# Remodelling a minibinder against an Acidaminobacter protein

The target was a thiamine-binding protein domain-containing protein from Acidaminobacter.

Target sequence: MSSMGKAAGLVGAQVIFTPVQTSDVEAAVESALKVIHEFPLSIETNAMATLIRGDLETILDMVSALYKAMDSQGVFTLDIRLSNTCGI

Starting binder sequence: SFEQRFIILSQVFHTLASDADEEDLKLFLILRKRFASATSEEEKEEVLDIFRELVRKLQKRALERLNQ

Every structure and outcome described here was predicted by a model, and none was measured experimentally.

## 1. L16V

The first substitution, L16V, shortened a leucine on binder helix 1 that lay against the target's strand residue T18. With it applied, contact with the target was predicted to weaken greatly, and the starting design remained the template. The mutant could not be placed reliably on the target. Valine may have lacked the reach, and its β-branching suits a helix less well.

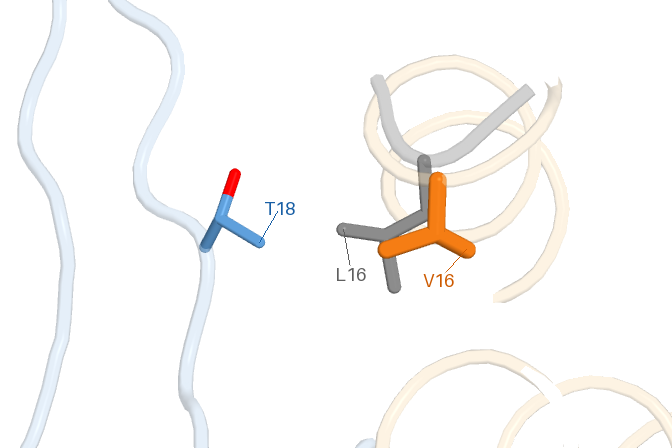
L16V near target T18, with the old side chain in gray, the new one in orange and the target residue in blue. The close-ups each come from a single predicted structure, whose polar contacts are dashed; the description keeps to bonds found in a majority of the models.

## 2. T15I

Next door, T15I replaced a threonine that touched target I16 and T18 and hydrogen-bonded to the latter. Relative to the template, this mutant was expected to bind far worse. Again no convincing complex emerged. Isoleucine removed the hydroxyl and added bulk, and the bulk may have been hard to fit so close to the target's strand.

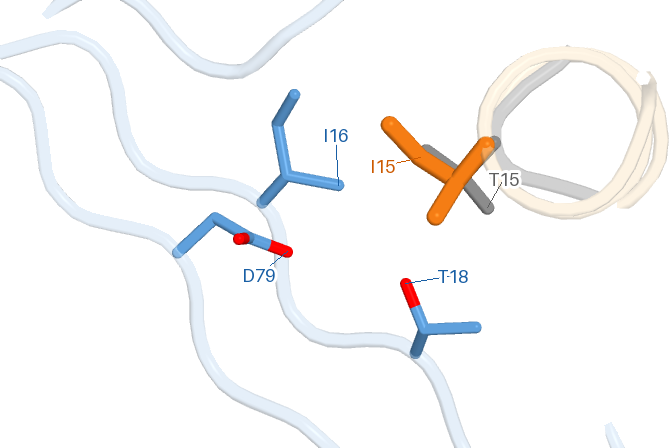
T15I beside target I16, T18 and D79.

## 3. Q4R

Q4R altered a glutamine near the start of helix 1 that had no stable contact with the target. By the model's estimate, it enhanced recognition, and the mutant became the template. The arginine lay against E30 on a target helix and formed a salt bridge with it. Its length and positive charge probably let it engage a carboxylate that glutamine had left unused.

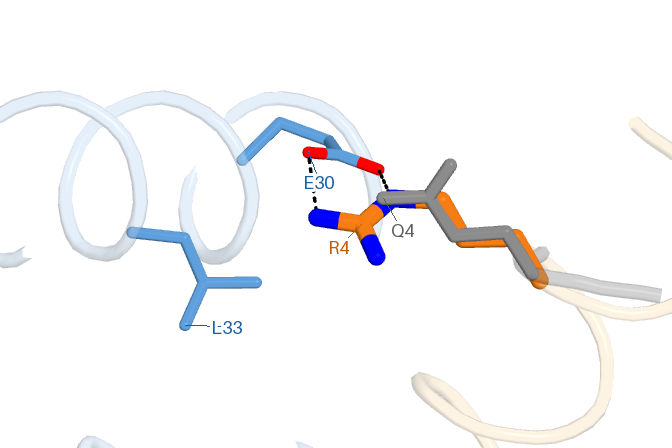
Q4R with target E30 and L33.

## 4. L66I

Near the end of helix 3, L66I exchanged a leucine resting on target loop residue V20 for its isomer. The prediction classed this mutant as affinity-reducing. Isoleucine still touched V20, so the contacts did not explain the loss, though its lower helix propensity may have contributed.

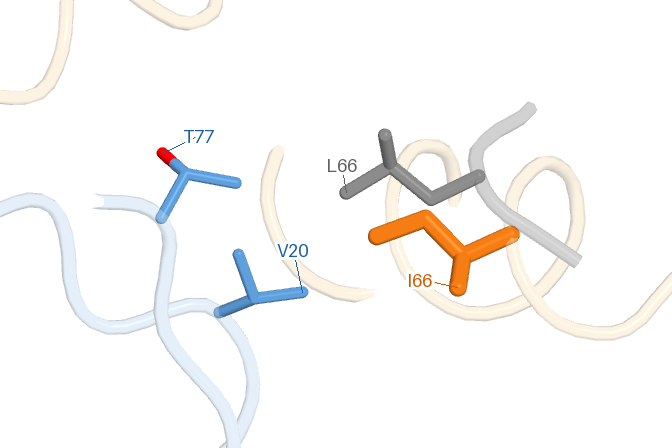
L66I near target V20 and T77.

## 5. H14I

H14I put an aliphatic side chain on helix 1 where histidine had leaned against target loop residue M48. In sum, it was a predicted setback. The M48 contact survived, leaving the cause unclear, but greater hydrophobicity beside the methionine was apparently not enough to help.

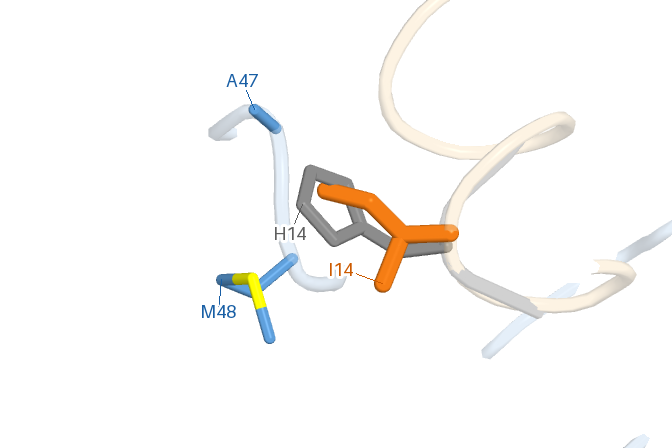
H14I beside target A47 and M48.

## 6. R5E, L63K and L66M

This mutant combined R5E on helix 1 with L63K and L66M on helix 3, at positions that touched target E26, Q21 and V20, respectively. With all three applied, binding was expected to weaken sharply. No reliable bound arrangement was found. A glutamate beside target E26 could have been repelled, but no single substitution could be blamed.

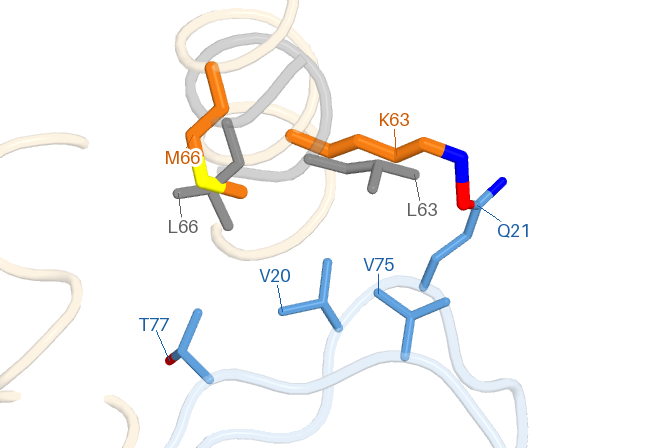
L63K and L66M with target V20, Q21, V75 and T77.

## 7. L63R

L63R changed only the helix 3 leucine that lay on target Q21. Compared with the template, it was predicted to bind about equally well, and it was not kept. The arginine retained Q21, reached target V20 and hydrogen-bonded to its backbone, while binder L66 picked up target T77. The cost of desolvating and ordering a flexible, charged side chain may have offset these gains.

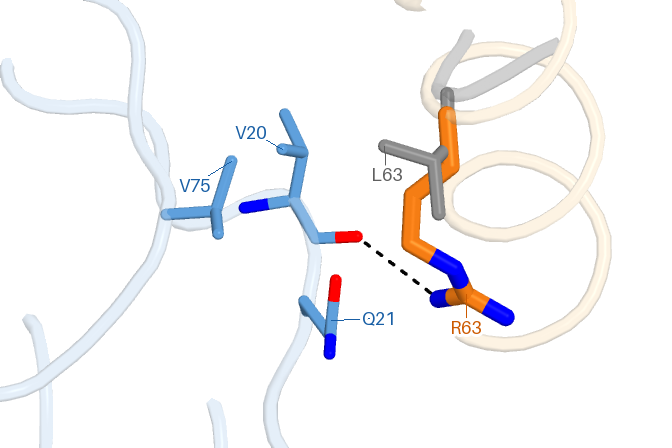
L63R near target V20, Q21 and V75.

## 8. I8L, Q11E and R56M

Here I8L and Q11E on helix 1 accompanied R56M on helix 3. Binder I8 had nestled among target E26, V29 and E30, and binder R56 had grazed target S23. Binder Q11 had lain along the target's A47–A49 segment, hydrogen-bonding to the backbone of N46, A47 and A49. According to the model, recognition was severely impaired.

Binder L8 lost target E26. E11 kept the main-chain bond to target A47 but traded those to N46 and A49 for bonds to T50, while M56 settled on target S23. Among other shifts, binder L66 left target V20. Glutamate cannot donate hydrogen bonds through its side chain as glutamine does, a plausible liability here, although its effect was not isolated.

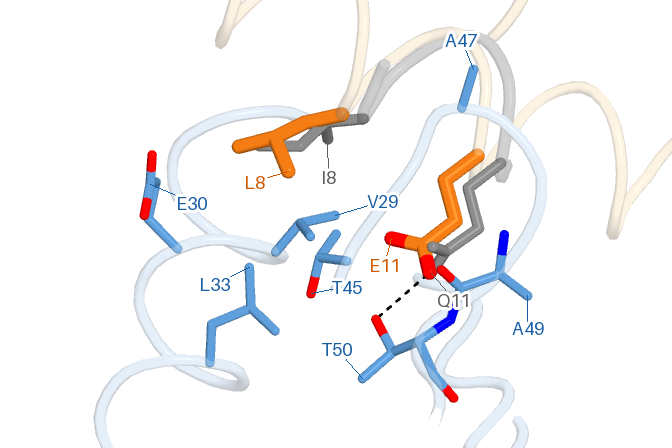
Q11E and I8L among target V29, E30, A47, A49 and T50.

## 9. L29E, A62Y and L63R

L29E on helix 2 and A62Y on helix 3 changed residues with no lasting target contact, while L63R again replaced the leucine on target Q21. The computed verdict was a large improvement, and all three substitutions entered the template.

Binder Y62 lay across target V20 and T77, and R63 again touched target Q21 and bonded to the V20 backbone. E29 made no stable contact; binder T15 lost target I16, and binder L66 lost target V20. Since L63R alone had been neutral, the new aromatic packing was the likeliest explanation, though a contribution from the other two could not be excluded.

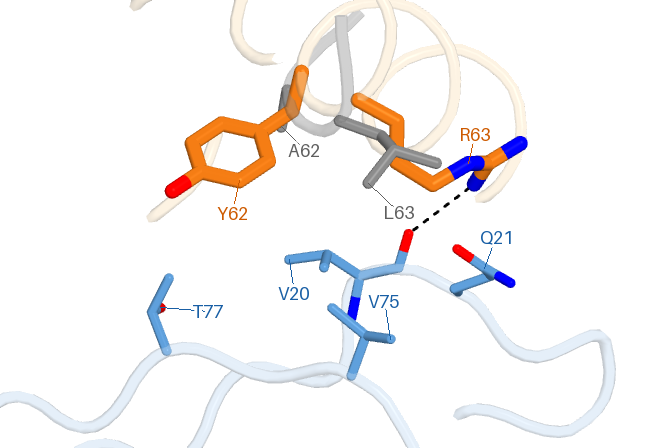
L63R and A62Y with target V20, Q21, V75 and T77.

## 10. H14F, F28Y and Y62A

H14F replaced the histidine on target M48, F28Y altered a helix 2 residue with no persistent target contact, and Y62A removed the ring on target V20 and T77. When these were applied, modelled binding weakened greatly. Binder F14 still met M48 and Y28 stayed uninvolved, but A62 only brushed V20, and binder T15 lost its hydrogen bond to target T18. The missing ring was a reasonable suspect, though not separable from the other changes.

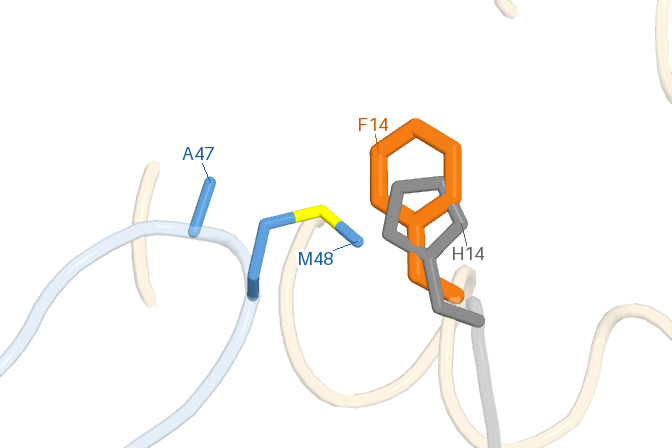
H14F beside target A47 and M48.

## 11. R5K, I7V and R52F

R5K and R52F replaced two arginines that touched target E26, with R52 forming a salt bridge from helix 3. I7V trimmed a helix 1 residue lying on target N46. Against the template, predicted binding was far worse. The model found no dependable placement for this mutant. Phenylalanine could not have kept the salt bridge, which may have been part of the cause.

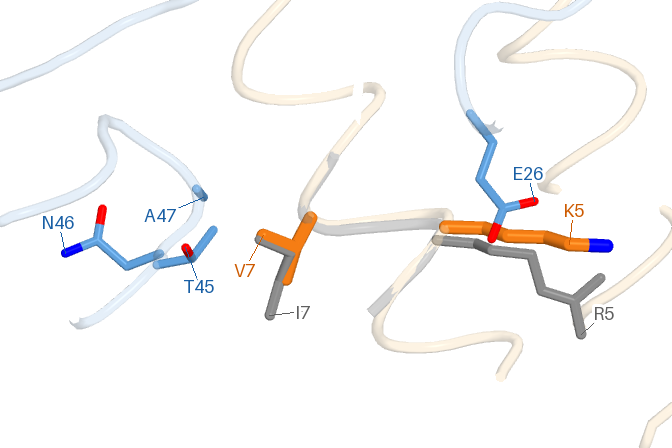
I7V and R5K near target E26, T45, N46 and A47.

## 12. I8R

I8R introduced a charge where isoleucine had fitted against E26, V29 and E30 of the target helix. The model indicated strongly impaired recognition. Yet the arginine kept those neighbours, reached target L33 and formed a salt bridge with E30, so the contacts alone did not account for the result. Perhaps partly burying a charge in place of a compact hydrophobe cost more than the bridge returned.

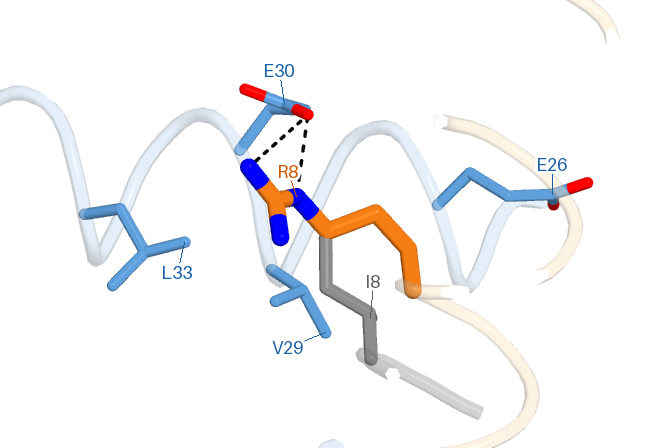
I8R with target E26, V29, E30 and L33.

## 13. R5T, I7V and Y62L

R5T, I7V and Y62L shrank three side chains, the first on target E26, the second on N46 and the third on V20 and T77. The mutant was classed as strongly reducing predicted affinity. Binder T5 and V7 kept their partners and Q59 gained a bond to the target's T22 backbone, but L62 reached only V20. Losing target T77 may have mattered, as may thinner packing along helix 1.

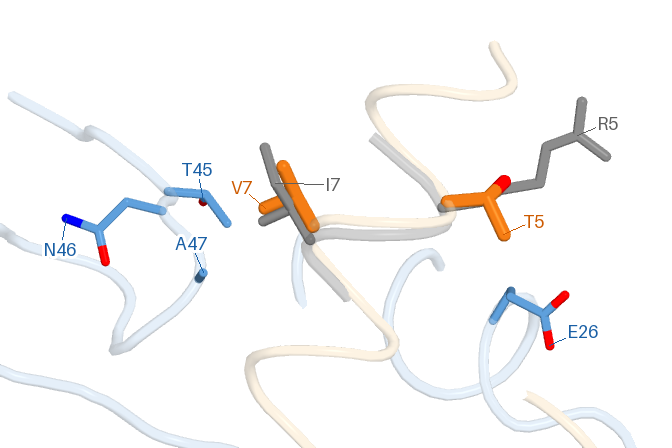
I7V and R5T near target E26, T45, N46 and A47.

## 14. I8R, T15S and Y62F

I8R, at the position facing target E26, V29 and E30, returned alongside T15S, at the threonine bonded to target T18, and Y62F, at the ring on target V20 and T77. Taken together, they were a large predicted setback. Binder S15 and F62 preserved those contacts. R8 again formed a salt bridge with target E30, while binder R4 lost its packing there and I7 lost target N46. Given its result alone, I8R could have sufficed to explain this one.

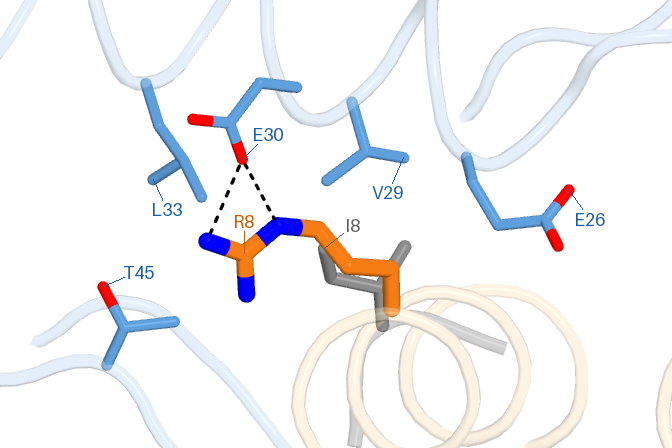
I8R among target E26, V29, E30, L33 and T45.

## 15. R4E

R4E reversed the charge of the helix 1 arginine paired with target E30. With that change, binding was expected to weaken substantially. The glutamate held no steady contact with the target. It had lost the salt bridge and was probably repelled by E30, consistent with the earlier preference for arginine over glutamine.

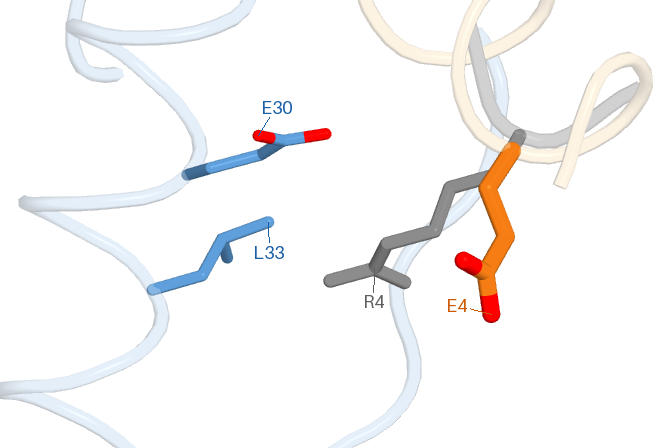
R4E with target E30 and L33.

## 16. Y62S

Y62S placed a small polar residue where tyrosine had spanned target V20 and T77. Relative to the template, computed binding was far worse. Serine merely skimmed V20 and did not reach T77. This single substitution isolated the tyrosine's importance, suggesting that the position needed a broad side chain to cover both residues.

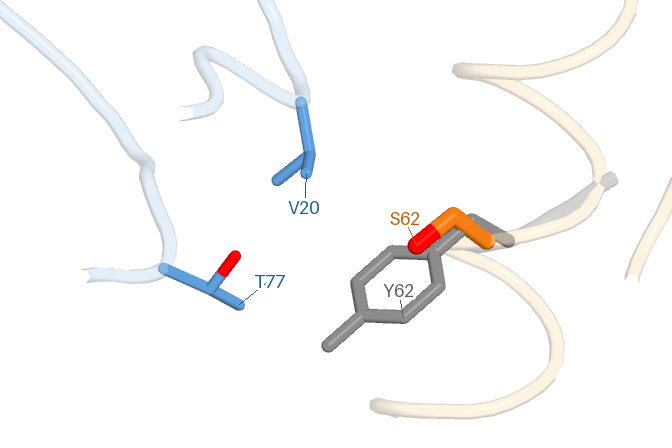
Y62S near target V20 and T77.

## 17. T15G

T15G removed the helix 1 side chain that touched and hydrogen-bonded to target T18. In the model, recognition was enhanced, and this mutant became the template. Glycine scarcely met target I16 and T18, but its neighbours gained: binder Q11 bonded to target T50, V12 reached target P19, and H14 bonded to the target's A47 backbone. Binder R63 lost its packing on target V20 but kept the hydrogen bond.

Although glycine usually destabilizes helices, removing bulk probably let helix 1 seat better. That reading also fitted the poor result with isoleucine, and implied that threonine's hydrogen bond was dispensable.

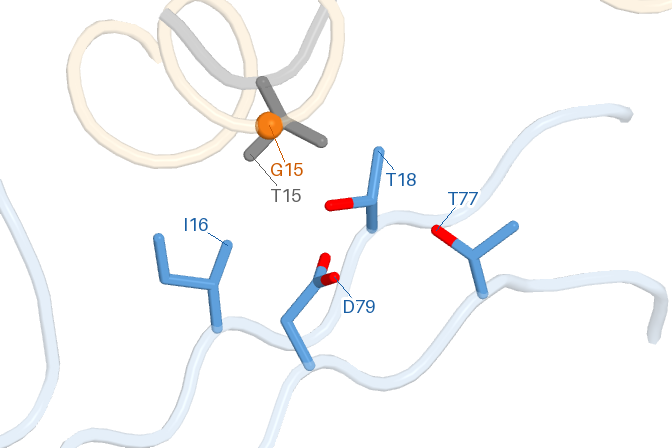
T15G beside target I16, T18, T77 and D79.

## The final design and the target's preferences

The best design carried Q4R, T15G, L29E, A62Y and L63R. It was predicted to bind far better than the start, with a confidently modelled interface.

Final binder sequence: SFERRFIILSQVFHGLASDADEEDLKLFEILRKRFASATSEEEKEEVLDIFRELVRKLQKRYRERLNQ

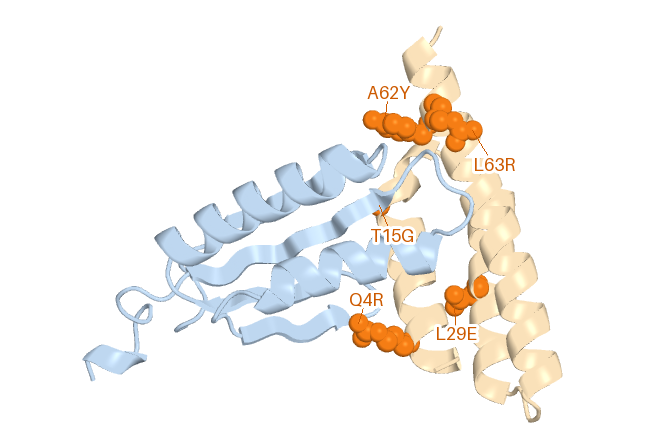
The final complex, with the target in pale blue, the binder in pale orange and side chains that differ from the start as orange spheres.

The predictions favored positive charge facing the target's acidic helix, with binder R4 paired to target E30 and binder R5 and R52 at target E26. Among these, position 8 did best as a compact, hydrophobic isoleucine. Further along helix 1, the favored design kept I7 on target N46, a glutamine at 11 bonding to the target's N46–T50 stretch, histidine at 14 and leucine at 16, with glycine leaving room at 15.

On helix 3, the predictions favored an aromatic ring at 62 over target V20 and T77. Binder Q59 and R63 bonded to the nearby target backbone, although R63 alone brought no gain, and L29E on helix 2 was never tested separately.

They argued against an acid at binder position 4, arginine at 8, added bulk at 15, a small residue at 62, and the β-branched replacements tried at 14, 16 and 66. Extra contacts alone did not ensure better predicted binding; the side chain's size and charge also had to suit its surroundings.